Our target is a DUF2589 domain-containing protein from Burkholderiaceae, or possibly one domain of it.

Here is its sequence: MIDFQQQEMRVVHVNVRTEVVGDDERLAMDLRVEVDLPNTCLDRLDDSLRPSLYRADGDGDLLGKDAAHMPHLRFPQLGPLAWNGSVSPVALTLHLGTRKNELRLTDAKFNKLRIAPREGGTCGLVWRLQVHPTEDEAAKVMTVLKHTVKGTLDTSEATIDGDDEDE

The site spans several strands, a helix and nearby loops, mixing hydrophobic and charged side chains.

We begin with this 83-residue minibinder: QPPLSPRERLRLIAYFLRYVARRNGGNDDDDDWDDFNDDDDDDDQSRQLNFGDDDDDDFDEFFERADEYLVRLFRSMMRRFLQ

All structures and binding outcomes here are computed, and none has been measured. Each mutant is built on, and compared with, the best design so far, which we call the reference. The starting design has no reliable pose on the target.

## Mutant 1: Q45E

With Q45E in the sequence, predicted affinity is about unchanged. This adds a negative charge to an already acidic binder loop. Neither version docks convincingly, so we have no contacts to interpret, and we keep the starting design.

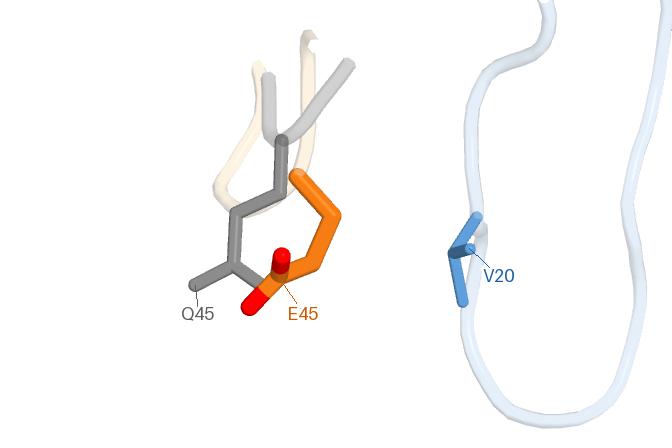
Q45E near target V20, with the old side chain gray, the new one orange and target residues blue. Throughout, dashed lines are the polar contacts of just the one model drawn; some don't hold up in repeat predictions, and the text doesn't count them.

## Mutant 2: A14L/Q48G

A14L/Q48G is predicted to be unfavorable for binding. The binder gains a larger hydrophobic side chain in helix 1 and a flexible glycine in a loop. There is still no dependable pose to explain the decline, and the pair is dropped.

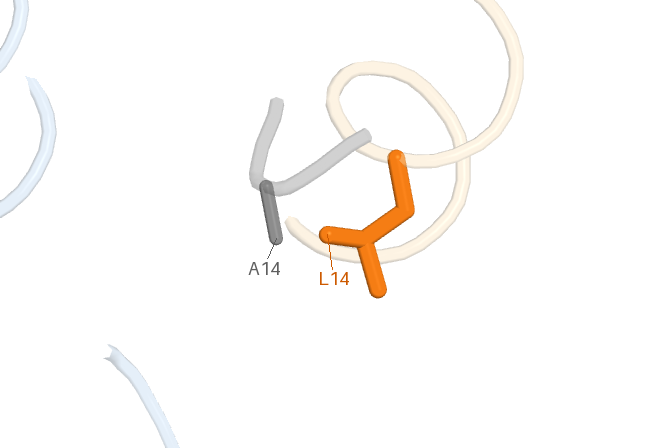
A14L, with the old binder laid onto the new pose and no target residue close enough to draw.

## Mutant 3: A14L/N24L

The A14L/N24L mutant is predicted to bind more strongly than the reference. Now a pose emerges, with binder L14 against target V16 and R17, and binder L24 against target L145. Both leucines plausibly give helix 1 hydrophobic surface to bury. L14 did not suffice alongside Q48G, but neither leucine is tested alone. This becomes our reference.

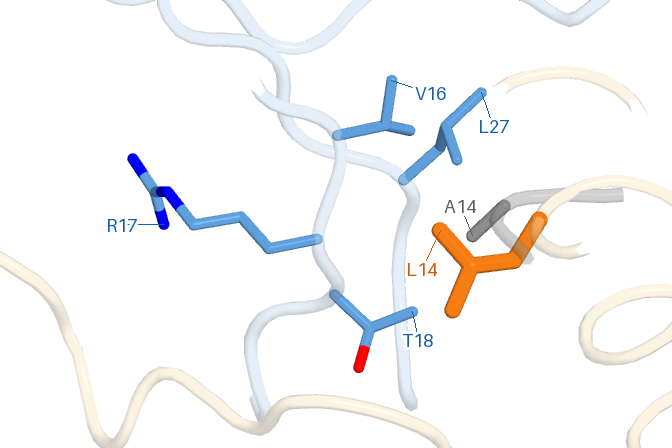
A14L beside target V16, R17, T18 and L27.

## Mutant 4: D43G/R80A

In terms of predicted binding, D43G/R80A is a step backward. Binder D43, in a loop, only grazes target R17 and E19, and glycine makes no lasting contact. Binder R80, in helix 4, hydrogen-bonds to target H147 and the backbone of M142, T143 and L145, and packs against T143 and H147. Alanine keeps only the T143 packing. Binder G25 and M77 also lose contacts. We suspect the missing arginine, though the changes are confounded, and keep neither.

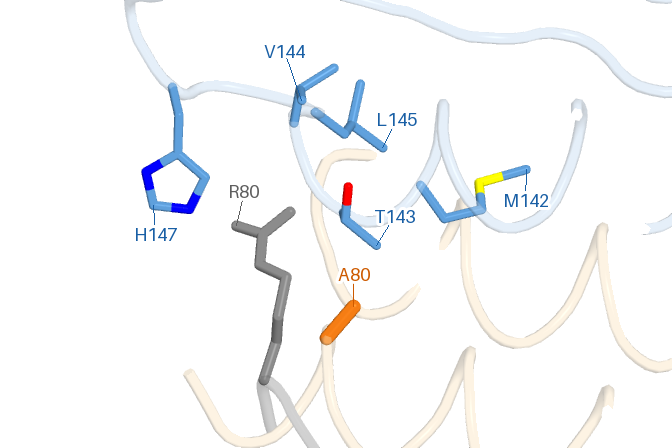
R80A beside target M142, T143, V144, L145 and H147.

## Mutant 5: R18F

Next we examine R18F, and predicted binding is greatly diminished. Binder R18, in helix 1, hydrogen-bonds to the backbone of target V16. A phenyl ring cannot do that, which may be why the mutant no longer has a credible pose. Arginine stays.

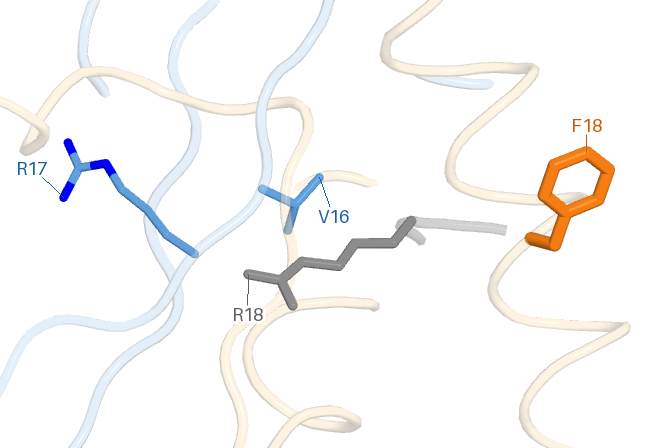
R18F laid onto the earlier design's pose, beside target V16 and R17.

## Mutant 6: G25Q/Q48G

Computed binding strength for G25Q/Q48G seems higher than for the reference. In helix 1, binder G25 makes a backbone hydrogen bond to target K146. As the pose shifts, glutamine instead packs against target H13 and hydrogen-bonds to it and to the V14 backbone. Binder position 48 has no stable contact either way. Glutamine's polar reach is the likelier explanation, although it is not isolated. We carry both changes forward.

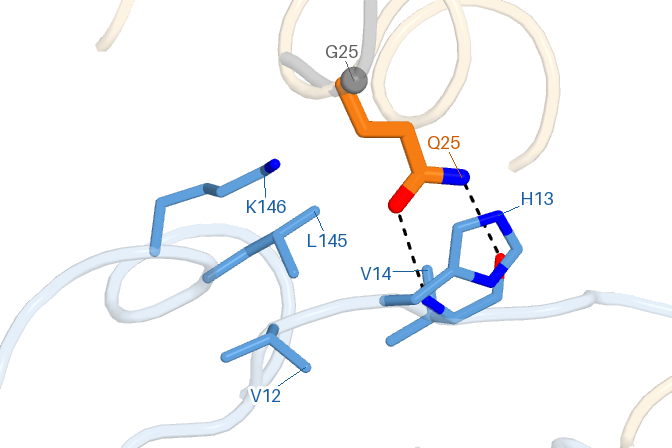
G25Q among target V12, H13, V14, L145 and K146.

## Mutant 7: F59L

Once F59L is in place, expected affinity stays about the same. Neither side chain, in binder helix 3, holds a contact with the target. Elsewhere, binder Q25 trades its bond to target H13 for packing on L145 and K146, while binder F36 and R80 each lose an interaction. These rearrangements have little net effect, and the reference stands.

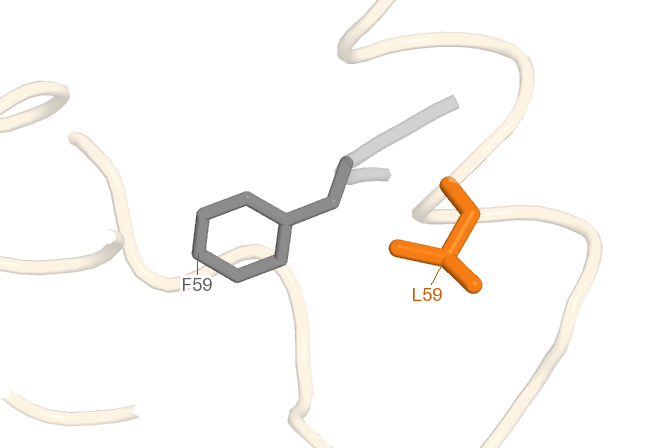
F59L, with the old binder laid onto the new pose and no target residue within drawing range.

## Mutant 8: L17Q/R80H

L17Q/R80H is predicted to be strongly unfavorable for binding. Binder L17, in helix 1, sits in a hydrophobic patch formed by target V16, L27, A138 and M142, a poor setting for a polar amide. At binder position 80, histidine lacks arginine's reach toward the target backbone. Either change could account for the loss of a reliable pose, and we discard both.

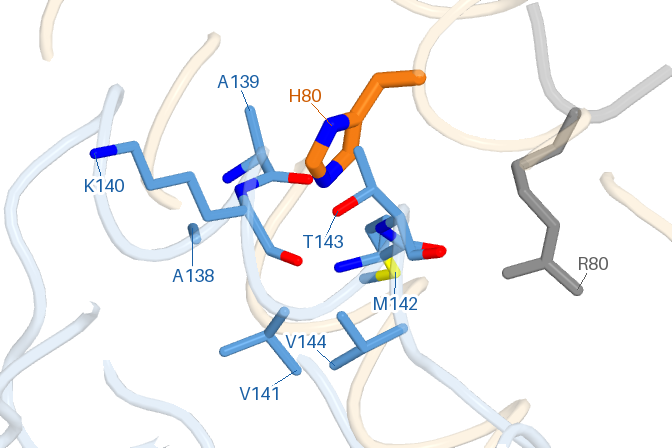
R80H laid onto the earlier design's pose, beside target residues A138 through V144.

## Mutant 9: L10I/Q25F

When we assess L10I/Q25F, the mutant is predicted to bind far less strongly than the reference. Binder L10, in helix 1, rests on target T18, E25 and L27, and isoleucine's branching near the backbone may fit less well. At binder position 25, phenylalanine cannot reproduce the hydrogen bonds to target H13 and V14. No trustworthy pose remains to separate these explanations, and neither change is kept.

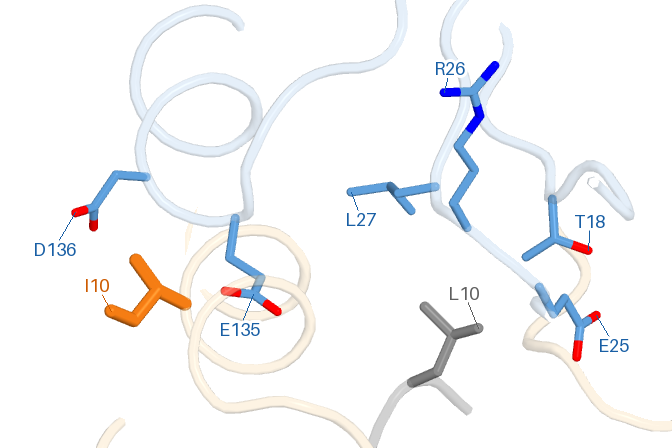
L10I laid onto the earlier design's pose, near target T18, E25, R26, L27, E135 and D136.

## Mutant 10: D39Q/D41N

For modelled binding, D39Q/D41N is neither a clear gain nor a clear loss. Binder loop position 39 has no persistent contact before or after. Binder D41 forms a salt bridge with target R17 but also lies near the like-charged target D30. Asparagine gives up both attraction and repulsion, which may roughly cancel. We keep the aspartates.

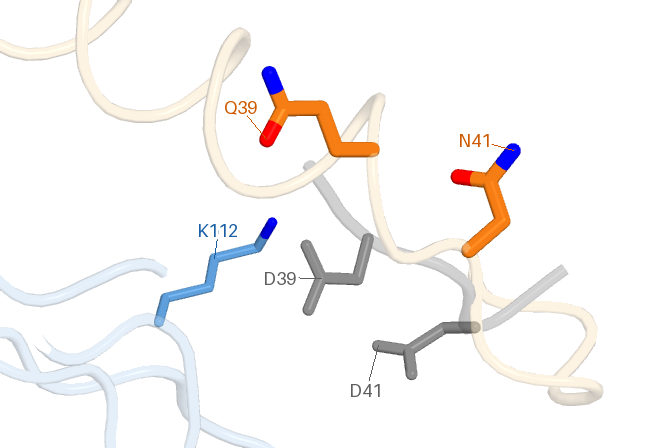
D39Q/D41N near target K112, with the old binder laid onto the new pose.

## Mutant 11: I13M

Now consider I13M, which enhances predicted binding. Both side chains pack from binder helix 1 against target E135. Elsewhere, binder L10 picks up target R26, and binder Q25 gains packing on target L145 and K146 while losing its H13 bond. That same Q25 exchange accompanied F59L without benefit, so it is a weak explanation. Perhaps flexible methionine lets the helix settle better. This is our new reference.

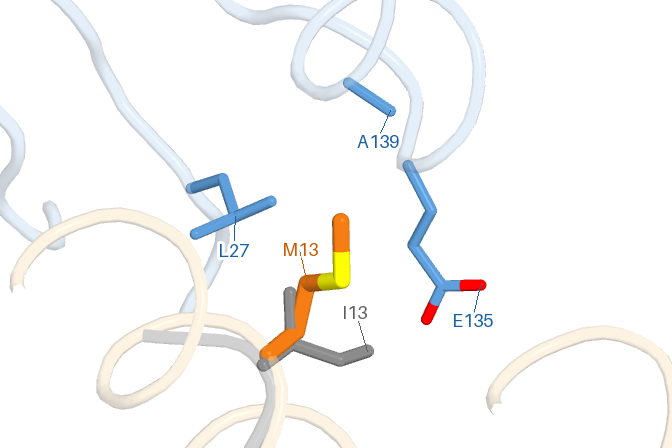
I13M beside target L27, E135 and A139.

## Mutant 12: R9Y/L70F

Predicted binding strength for R9Y/L70F looks far lower than for the reference. Binder R9, in helix 1, packs against target E135 and forms a salt bridge with it, which neutral tyrosine cannot do. Binder L70, in helix 4, just brushes that glutamate. Lost charge pairing or crowding by the new rings could explain why the pose becomes unreliable. We drop the pair.

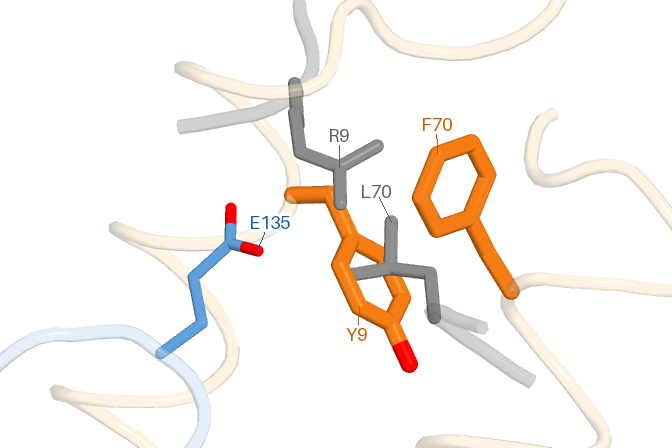
R9Y/L70F laid onto the earlier design's pose, near target E135.

## Mutant 13: L17Y

With L17Y in the sequence, predicted affinity is much lower. Yet tyrosine keeps leucine's partners, target V16, L27, A138 and M142, and adds A139 and a hydrogen bond to the E135 backbone. Among other shifts, binder L73 loses target D136 and A139, and binder W33 loses target R128. The patch may suit a compact nonpolar side chain, which would fit the L17Q/R80H result too. More contacts need not mean a better fit, and leucine stays.

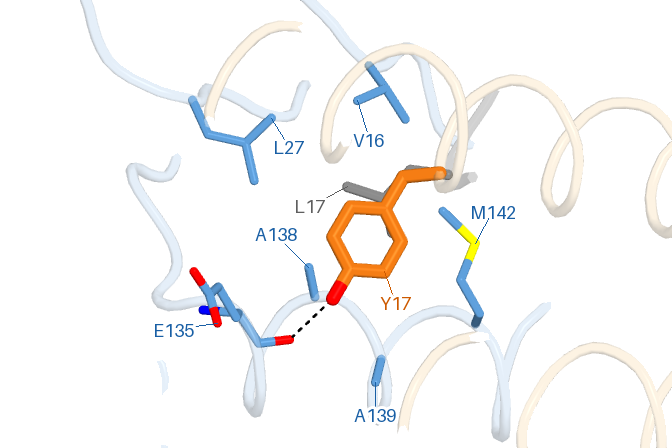
L17Y among target V16, L27, E135, A138, A139 and M142.

## Mutant 14: D28N/S76L

D28N/S76L is predicted to be favorable for binding. Binder loop residue 28 gives up its hydrogen bond to target H13. In helix 4, binder S76 only skims target A139 and T143, whereas leucine packs against T143. Binder R18 also gains packing on target V16, and a backbone bond from binder F36 to target R128 replaces binder W33's packing there. Better hydrophobic coverage is a plausible reason, but we cannot divide the credit. Both changes enter the reference.

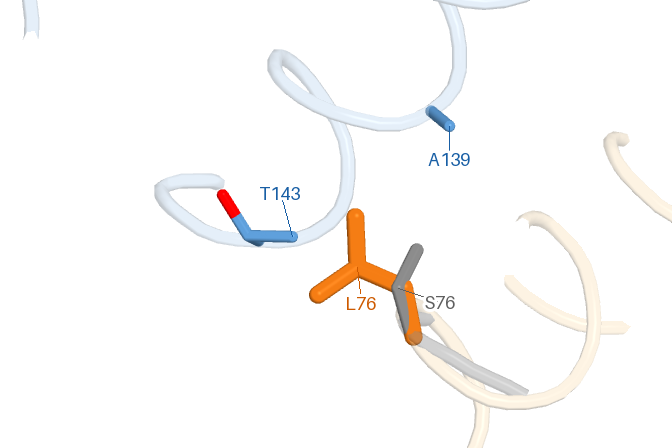
S76L beside target A139 and T143.

## Mutant 15: M77A

Turning to M77A, we find it is predicted to bind much less strongly than the reference. Alanine, in binder helix 4, still touches methionine's partners, target A139 and M142, but presumably fills far less of the space between them. Binder L24 gains target M142, while binder R80 loses its bond to the target T143 backbone. We keep methionine.

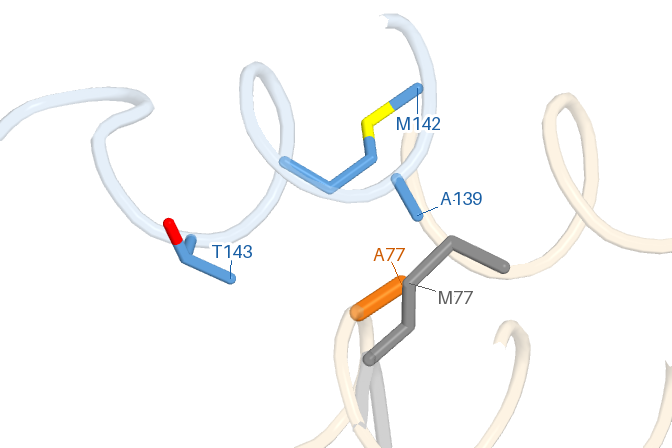
M77A beside target A139, M142 and T143.

## Mutant 16: R80A

In terms of predicted binding, R80A is a large step backward. The hydrogen bonds to the backbone of target M142, T143 and L145 disappear, as does packing on H147, leaving only T143 packing. Binder R9, F36 and L73 also lose contacts, though W33 gains some. This time the change is isolated, supporting the idea that arginine anchors the binder at the end of the target helix. R80 stays.

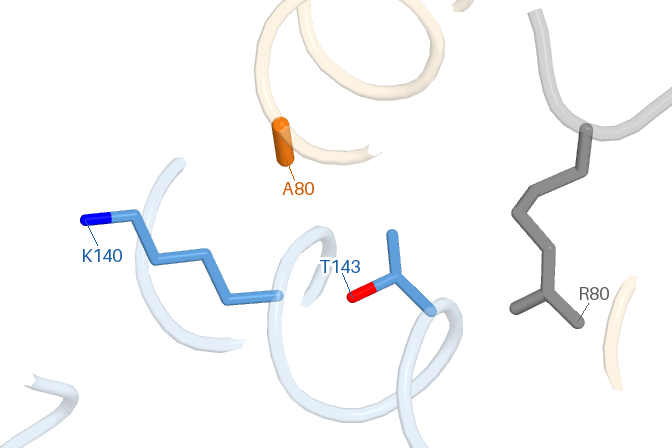
R80A near target K140 and T143, with the old binder laid onto the new pose.

## What this target wants

The best design is mutant 14, carrying I13M/A14L/N24L/G25Q/D28N/Q48G/S76L. It has a confidently modelled interface and is predicted to bind far better than the start.

Its sequence is: QPPLSPRERLRLMLYFLRYVARRLQGNNDDDDWDDFNDDDDDDDQSRGLNFGDDDDDDFDEFFERADEYLVRLFRLMMRRFLQ

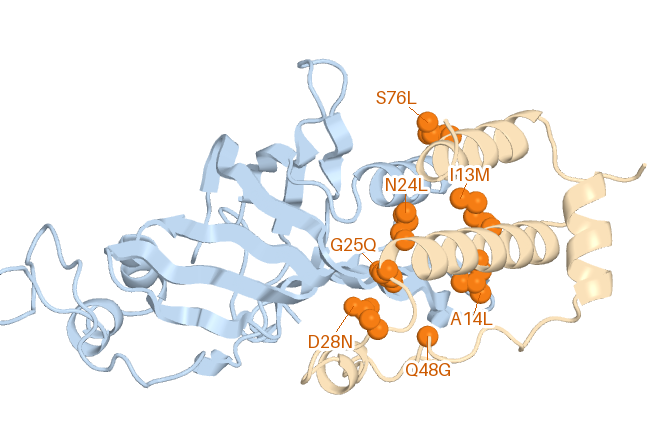
The final complex, with the target pale blue, the binder pale orange and side chains that differ from the start as orange spheres.

The predictions favor a hydrophobic core built from binder helices 1 and 4. In helix 1, that means leucines at 10, 14, 17 and 24 and methionine at 13, covering target V16, L27, M142, L145 and their neighbors. In helix 4, binder L73, L76 and M77 lie along the target helix from E135 to T143.

Around that core, they favor long polar side chains: binder R80 and R18 for the target's backbone, binder R9 for target E135, and binder Q25 for target H13 and V14. The binder's acidic stretch also pairs with target R32, K109, K112 and R114, though neutralizing binder positions 39 and 41 makes little predicted difference.

They disfavor alanine at binder positions 77 and 80, tyrosine at 17 and phenylalanine at 18. The evidence against glutamine at 17, histidine at 80, isoleucine at 10 and aromatic rings at 9, 25 and 70 is less certain, because it comes only from paired changes.